Scientist: The target is molybdenum cofactor biosynthesis protein MoaD from Desulfurella: MIIRFYSTLREKVGKSVEINKDQVDIKSLIELLGIKDYIVDNNNLVIGTMILVNGKNILHINGLGTIVKNNDSVDFFPPAAGG

The starting nanobody, numbered sequentially along its chain like the target, is: QVQLVESGGGLVQAGGSLRLSCAASGRTSGFDSYAWFRQAPGKEREFVAAVNKDGDTAYADSVKGRFTISRDNAKNTVFLQMNSLKPEDTAVYYCAADHENRLSIPLAGFDYWGQGTQVTVSS

Modelled complex:
Amino acid sequence: MIIRFYSTLREKVGKSVEINKDQVDIKSLIELLGIKDYIVDNNNLVIGTMILVNGKNILHINGLGTIVKNNDSVDFFPPAAGG
Amino acid sequence: QVQLVESGGGLVQAGGSLRLSCAASGRTSGFDSYAWFRQAPGKEREFVAAVNKDGDTAYADSVKGRFTISRDNAKNTVFLQMNSLKPEDTAVYYCAADHENRLSIPLAGFDYWGQGTQVTVSS
């Protein structure tokens, strides 16, 4: 699966990584990648965080329970800086 | 006291290959997660590859298809096979390790670091 990071996440993890795993849900993927502290607060996504699986917002699929498969792409957009 | 010791760096022509090794030494039974990072002069240290205890792997896009991370749990050693090397791969390569069975990509996810080994790729 191909994982892309945007904005301030790029400083922490770079532009993208490839993960060789058959499947994982988004909650587990966030924990696996070690990025939980940047985009999750008290078991909820920080307001303004957007996560896409194959271009579709996870809120329109199954939220943090959305399943990602090996050939999928995931885009992480952290909250935009104010202003 | 636990130390991570990298080896296998050196000078290589573009298109060539190197295999880096990182062994945990001291009083340790090994780590659950290993990674390689690299730092070119004047640049930030960047993620290269990671492997966890379950064999899950992650690769930076810039090395995908050219580099392979692997581990030998019996020897507490992690390897980085680097093929099709480019001058842009020139950097000090650092081994990193963590006690948790995670596939951490941020630098902050690793508590143990080696001293680094220089890889220089000439055109």
């Amino acid at each position: 699966m191909i994982i892309r990071f945007y904005s301030t996440l790029r400083e922490k993890v770079g532009k993208s990584v490839e993960i060789n795993k058959d499947q994982v849900d988004i909650k587990s993927l966030i924990e696996l990648l070690g990025i939980k502290d940047y985009i999750v607060d008290n078991n909820n996504l920080v307001i303004g965080t957007m996560i896409l699986v194959n271009g579709k917002n996870i809120l329109h699929i199954n939220g943090l329970g959305t399943i990602v498969k090996n050939n999928d792409s995931v885009d992480f957009f952290p909250p935009a800086a104010g202003g | 006291q636990v130390q991570l010791v990298e080896s296998g760096g050196g000078l290589v022509q573009a298109g060539g290959s190197l295999r880096l090794s990182c062994a945990a030494s001291g009083r340790t039974s090994g780590f659950d997660s290993y990674a390689w990072f690299r730092q070119a002069p004047g640049k930030e240290r960047e993620f290269v590859a990671a492997v966890n205890k379950d064999g899950d792997t992650a690769y930076a896009d810039s090395v995908k298809g050219r580099f392979t991370i692997s581990r030998d749990n019996a020897k507490n050693t992690v390897f980085l096979q680097m093929n099709s090397l480019k001058p842009e791969d020139t950097a000090v390569y650092y081994c990193a390790a963590d006690h948790e069975n995670r596939l951490s990509i941020p630098l902050a996810g690793f508590d143990y670091w080696g001293q680094g080994t220089q890889v220089t790729v000439s055109s």

Colleague: Every structure and outcome here is predicted, not measured.

Scientist: What does Y59→H + L103→W do? The binder's Y59, in CDR2, makes a backbone hydrogen bond with target E18. L103, in CDR3, makes one with target L32 and rests against it.

Colleague: Predicted binding is about level, so the start remains the incumbent. Both backbone bonds survive, and W103 also reaches target I19 and L33, with no evident benefit.

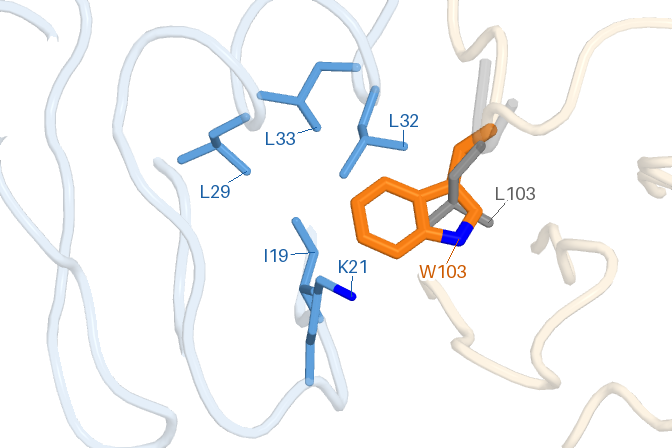
L103→W near target I19, L32 and L33, with the old side chain gray, the new one orange and target residues blue. The close-ups each come from a single predicted structure, whose polar contacts are dashed; some don't hold up in repeat predictions, and the text doesn't count them.

Scientist: And A108→E + G109→E, at two CDR3 positions without lasting target contact?

Colleague: The modelled interaction gets much stronger, making this the incumbent. E108 hydrogen-bonds to target Y38, and binder P106 gains contact with target I35. The new bond may help anchor the loop, even though E109 sits near the like-charged target D37. Neither swap can be credited alone.

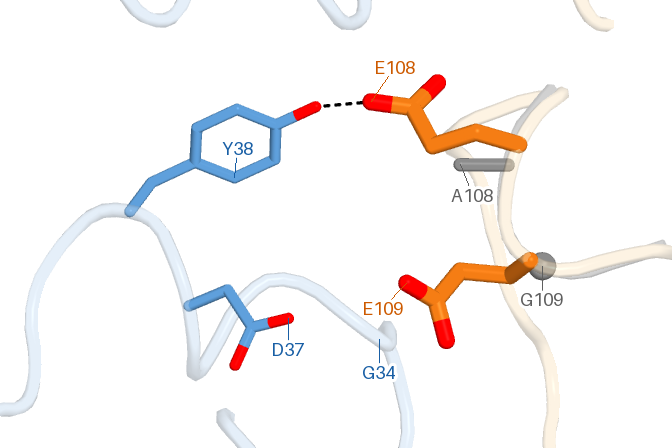
A108→E + G109→E near target G34, D37 and Y38.

Scientist: Take A58→V + I105→L + E109→N. A58 grazes target E18 and I19, and E109 neighbours D37. I105 nestles against target V13, V17 and L33, bonding to L33 backbone to backbone.

Colleague: Predicted stability hardly moves, and the incumbent stays. V58 meets target V17 and I19, L105 adds F5, and N109 bonds to G34's backbone. Binder R102 gains target L32, while P106 loses I35. Gains and losses may cancel.

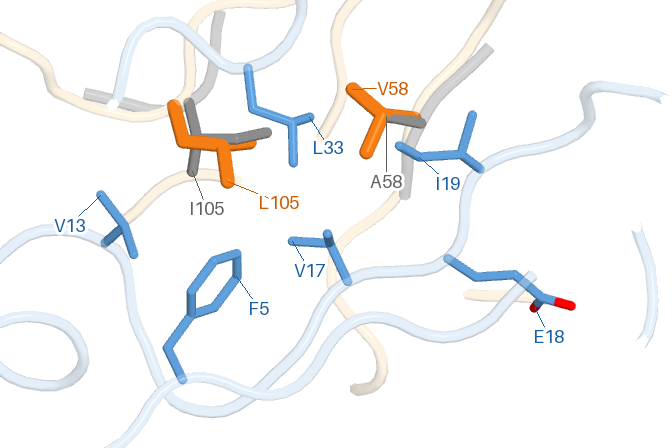
I105→L + A58→V near target F5, V13, V17, I19 and L33.

Scientist: What about I105→L alone, at that same hydrophobic patch?

Colleague: It is a better predicted binder and becomes the incumbent. Leucine keeps isoleucine's contacts and adds target F5, probably because branching farther from the backbone fits the patch better. The two accompanying swaps apparently offset this before.

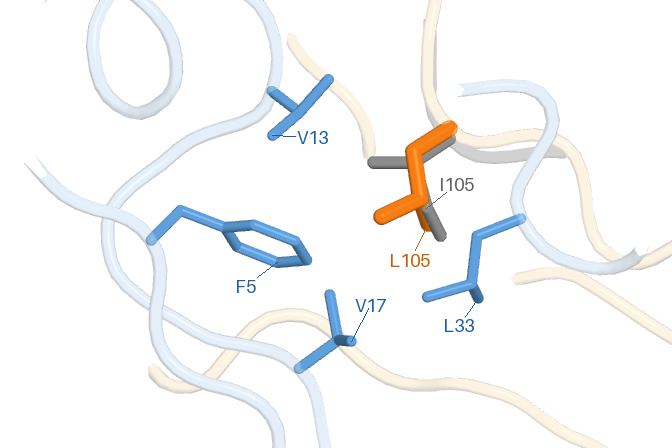
I105→L near target F5, V13, V17 and L33.

Scientist: How about G55→L + Y59→H + F110→Y? Only Y59 has a steady contact, its backbone bond with target E18.

Colleague: This candidate is predicted to stabilize the complex, and all three swaps carry forward. H59 keeps the bond, while L55 and Y110 make no steady contact, so the contacts don't explain the gain.

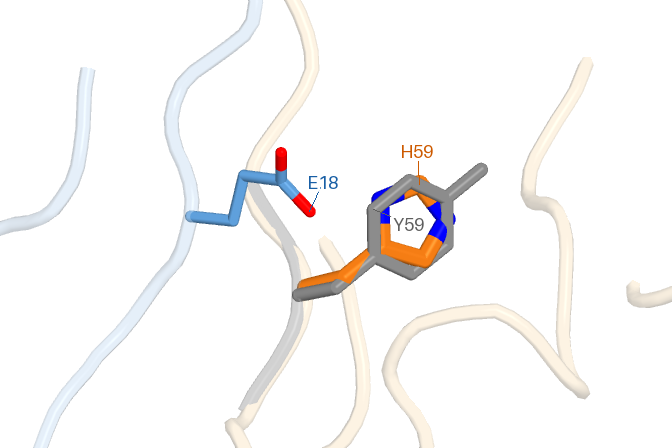
Y59→H beside target E18.

Scientist: And R102→G + S104→D + E109→D in CDR3? R102 leans on target L32, S104 brushes L32, L33 and G34, and E109 is near D37.

Colleague: The modelled interaction gets far weaker, with no reliable placement of the binder. Glycine might loosen the loop, or the added acid might clash with nearby target acids.

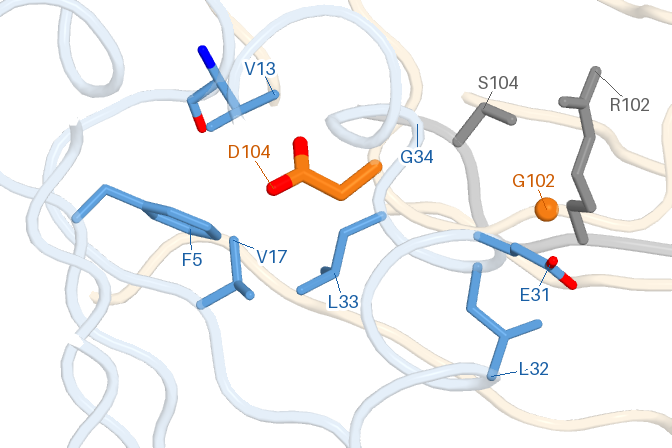
S104→D + R102→G near target E31, L32, L33 and G34.

Scientist: Consider A58→V + H59→Y + E109→V. A58 skims target E18 and I19, H59 bonds to E18's backbone, and E109 lies by D37.

Colleague: It is a poorer predicted binder. V58 contacts target V17 and I19, Y59 keeps the bond, and V109 just reaches G34. Binder K64 gains a salt bridge with E18, but R102 loses L32. Removing the like-charge pairing doesn't guarantee improvement.

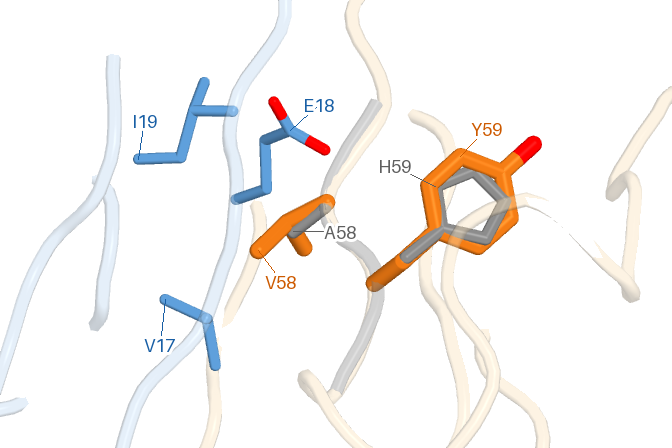
A58→V + H59→Y near target V17, E18 and I19.

Scientist: What of L103→M + S104→N? L103 holds target L32 by packing and a backbone bond, and S104 lightly touches L32 through G34.

Colleague: Predicted binding is much the same, so neither is kept. Methionine, also hydrophobic, reproduces leucine's contacts. N104 bonds to target G34's backbone, perhaps merely replacing a bond to water.

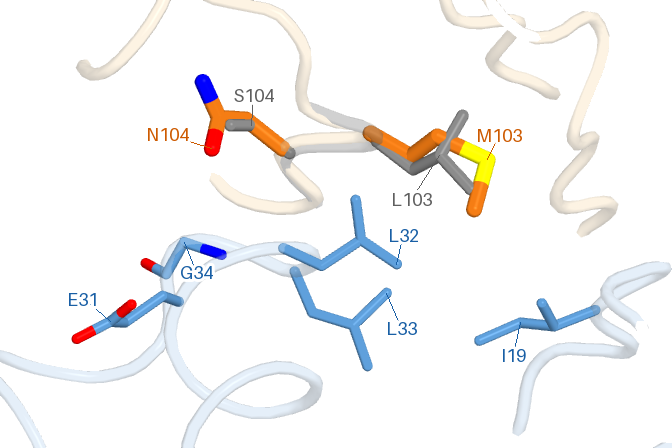
L103→M + S104→N near target L32, L33 and G34.

Scientist: And L105→Y, where leucine sits among target F5, V13, V17 and L33?

Colleague: That is predicted to destabilize the complex severely, leaving no dependable binding arrangement. A patch that accepts isoleucine and leucine probably lacks room for the ring, or a partner for its hydroxyl.

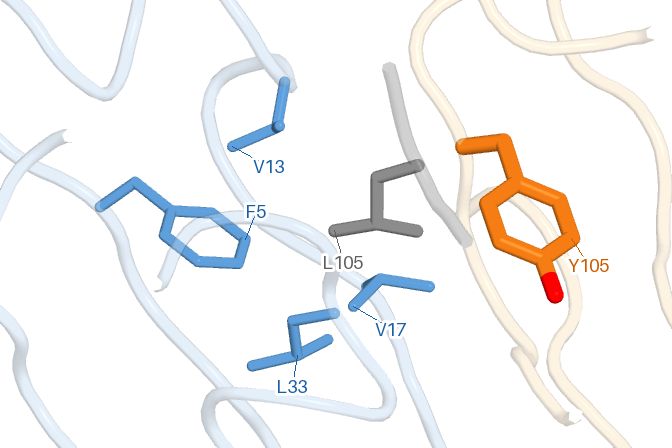
L105→Y near target F5, V13, V17 and L33.

Scientist: What does H59→Y do alone, given its backbone bond with target E18?

Colleague: The modelled interaction is essentially unchanged, and H59 stays. Either side chain permits the bond. The earlier three-swap gain therefore probably owes more to L55, Y110 or both.

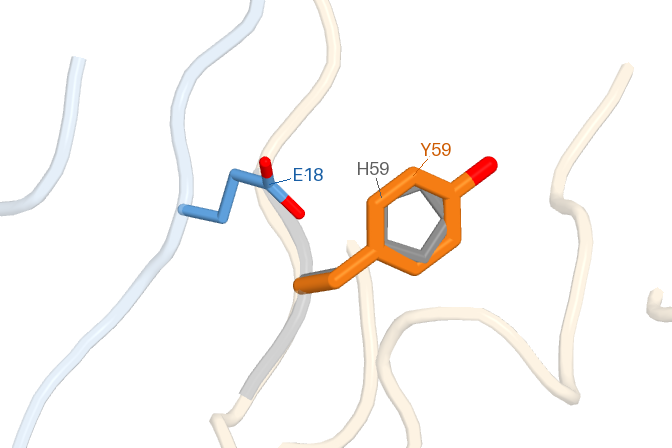
H59→Y beside target E18.

Scientist: And the binder's Y34→R, in CDR1, where tyrosine has no regular target contact?

Colleague: It makes little difference to predicted stability and isn't kept. Arginine finds no steady partner either.

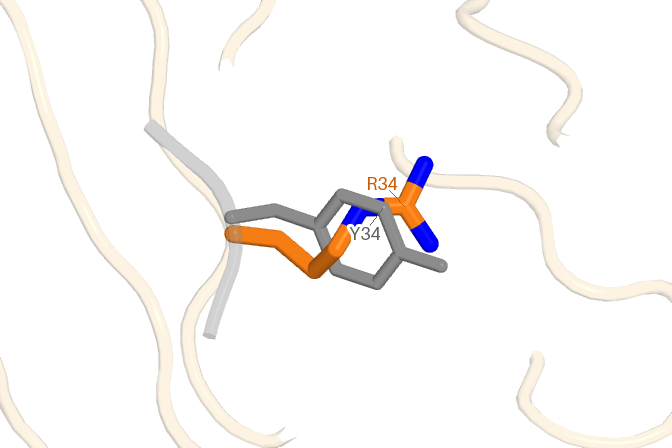
Y34→R, with no target residue close enough to draw.

Scientist: Take T57→R + A58→D + N101→K. T57 pairs its backbone with target N20, A58 grazes E18 and I19, and N101 grazes L32.

Colleague: It is a far poorer predicted binder, with no trustworthy placement. Three new charges arrive together. One possibility is that D58 is poorly accommodated between the target's acidic E18 and hydrophobic I19.

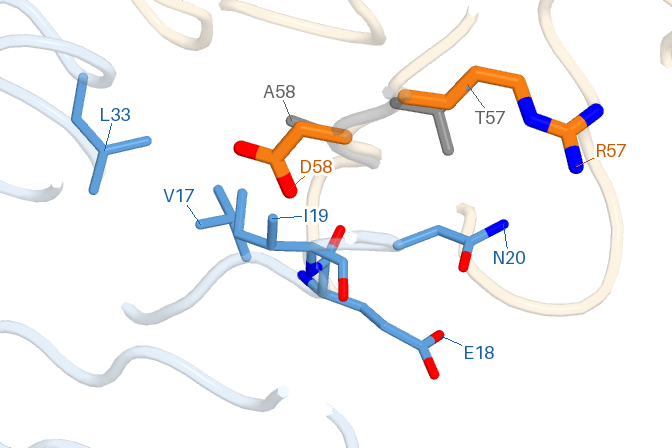
T57→R + A58→D overlaid on the incumbent's pose, near target E18, I19 and N20.

Scientist: How about H59→Y + H99→Y? H59 bonds to target E18's backbone, while H99, in CDR3, has no steady partner.

Colleague: Predicted binding holds level, as does the contact pattern: Y59 retains the bond and Y99 stays unengaged. The incumbent stands.

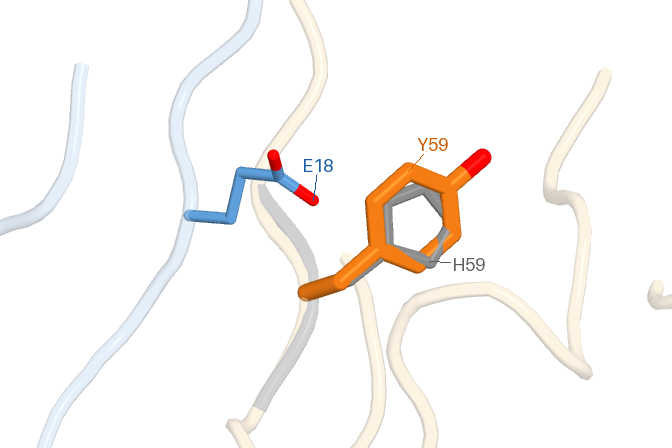
H59→Y next to target E18.

Scientist: And A58→T + N101→F + E108→Q? A58 and N101 only brush the target, and E108 hydrogen-bonds to its Y38.

Colleague: The modelled interaction gets much weaker, and the binder's position is uncertain. Glutamine may accept Y38's hydrogen bond less well, or the larger residues at 58 and 101 may crowd the interface.

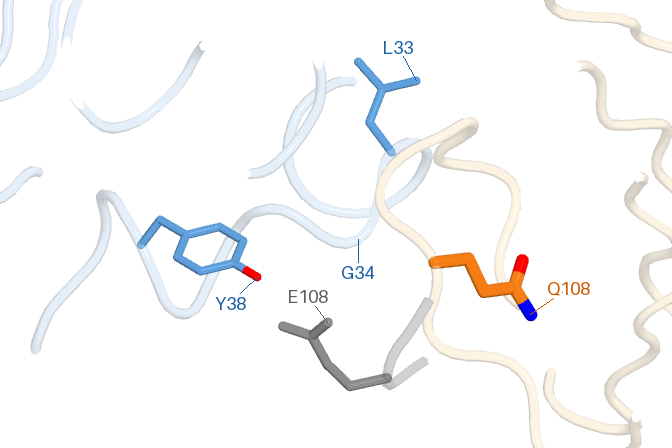
E108→Q overlaid on the incumbent's pose, near target L33, G34 and Y38.

Scientist: What about L107→E + E109→D? L107 makes no lasting contact, and E109 is close to target D37.

Colleague: Predicted stability is similar, so the incumbent remains. E107 finds no partner, D109 skims target G34, and binder R102 loses L32. Aspartate seems tolerable at 109, shifting suspicion for the earlier collapse toward R102→G or S104→D.

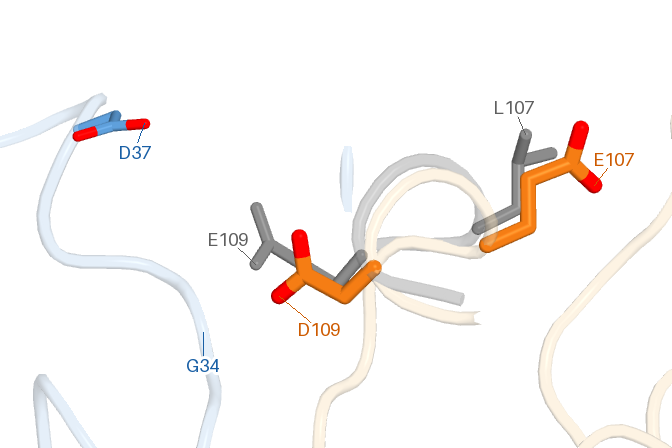
E109→D + L107→E near target G34 and D37.

Scientist: Consider T57→V + S104→D + P106→M. T57 has its backbone bond with target N20, S104 brushes L32 through G34, and P106 rests on V13, G34 and Y38.

Colleague: These are predicted to destabilize the complex greatly. V57 keeps its bond and adds contact with N20, and D104 still only brushes the target. M106 keeps V13 and Y38 but trades G34 for K12. Proline's rigidity may matter, though S104→D now features in two large losses.

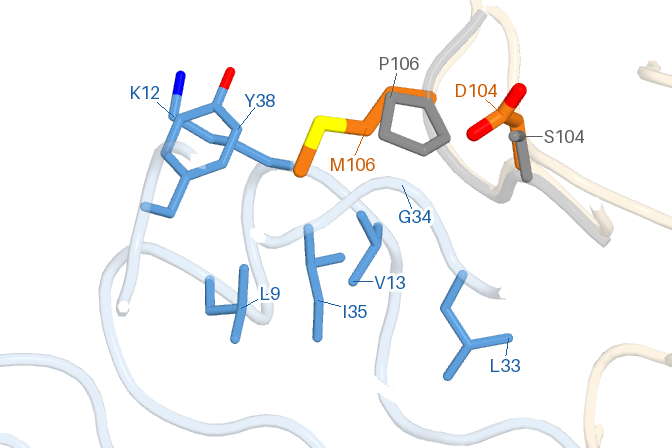
P106→M + S104→D near target K12, V13, G34 and Y38.

Scientist: And A58→H + L103→Q? A58 lies lightly against target E18 and I19, and L103 packs and bonds with L32.

Colleague: It is a much poorer predicted binder, without a credible docked arrangement. Glutamine may be too polar where leucine, methionine and tryptophan fit, or histidine too bulky at 58.

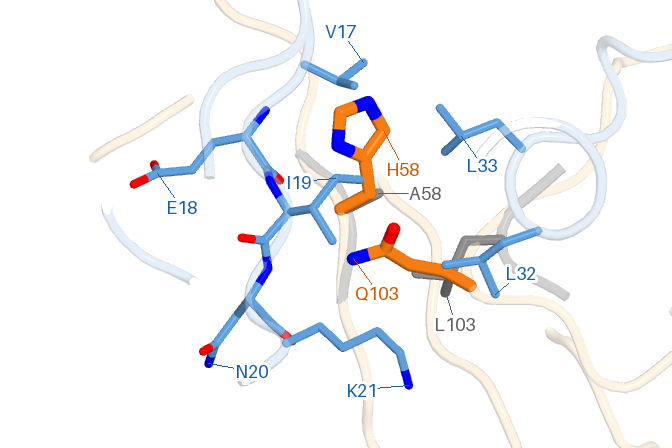
L103→Q + A58→H overlaid on the incumbent's pose, near target E18, I19 and L32.

Scientist: What does R102→K do to a residue that leans on target L32?

Colleague: The modelled interaction stays about as strong, and arginine is retained. Lysine only grazes L32, but binder S104 gains a backbone bond with it, and E109 is no longer close to target D37. These small shifts may balance.

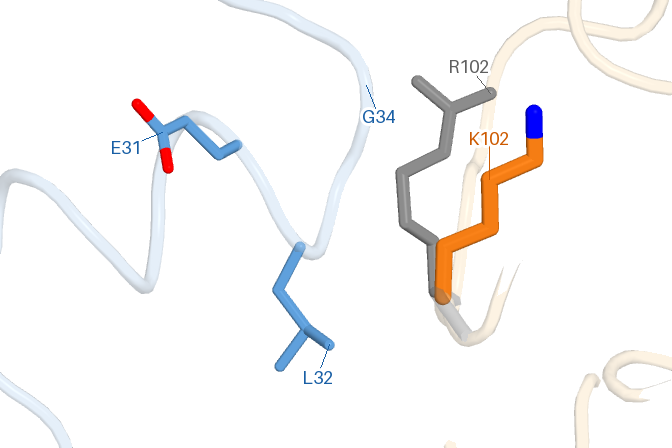
R102→K near target E31, L32 and G34.

Scientist: And H59→W + R102→V + P106→Y? H59 bonds to target E18, R102 lies against L32, and P106 against V13, G34 and Y38.

Colleague: Predicted stability drops sharply. W59 spreads over target E18, I19 and N20, binder K64 forms a salt bridge with E18, and Y106 bonds to Y38. But V102 scarcely reaches the target, Y106 loses G34, and two backbone bonds vanish: binder D61 to S16, and L105 to L33. The larger rings may push the backbones apart.

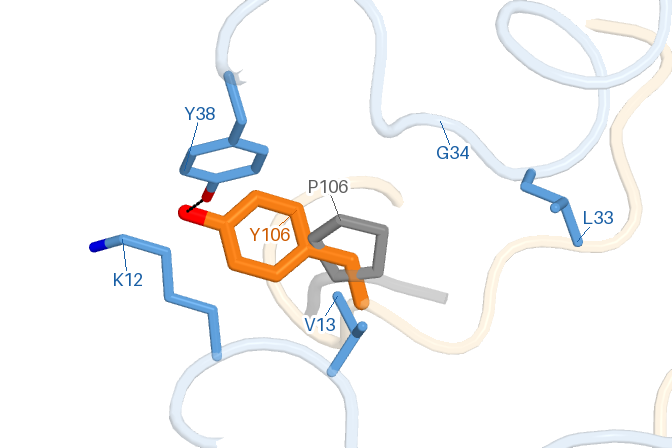
P106→Y near target V13, G34 and Y38.

Scientist: Which design comes out best?

Colleague: The one with G55→L + Y59→H + I105→L + A108→E + G109→E + F110→Y, a far better predicted binder than the start, with a confidently modelled interface: QVQLVESGGGLVQAGGSLRLSCAASGRTSGFDSYAWFRQAPGKEREFVAAVNKDLDTAHADSVKGRFTISRDNAKNTVFLQMNSLKPEDTAVYYCAADHENRLSLPLEEYDYWGQGTQVTVSS

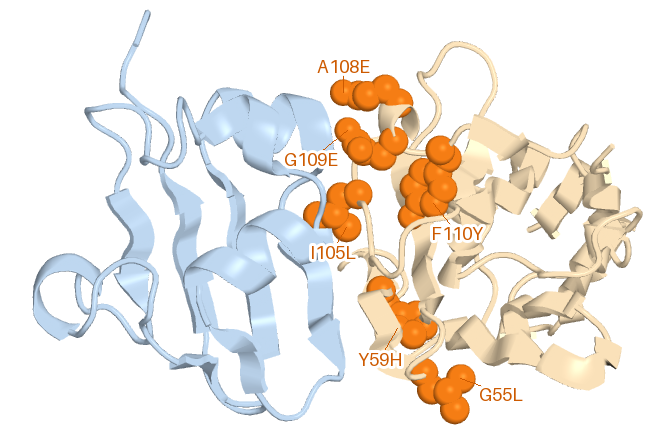
The final complex, with the target pale blue, the binder pale orange and side chains that differ from the start as orange spheres.

Scientist: So what does this target want?

Colleague: The predictions favor two anchors. Binder T57, H59 and D61 pair their backbones with the target strand at N20, E18 and S16, with histidine or tyrosine equally suitable at 59. Alongside, binder F47 and K64 contact target V17 and E18, and D56 forms a salt bridge with K21.

In CDR3, they favor leucine at 105 for the target's F5, V13, V17 and L33 patch, a hydrophobic residue at 103 against L32, and arginine or lysine at 102. They also favor keeping P106 against target V13, G34 and Y38, and the E108 and E109 pair, with E108 bonding to Y38. L55 and Y110 are worth retaining, though unexplained.

Avoid tyrosine at 105. Be wary of enlarging A58, replacing P106 or putting aspartate at 104, though that evidence comes only from combined swaps. Extra contacts alone don't ensure stronger predicted binding.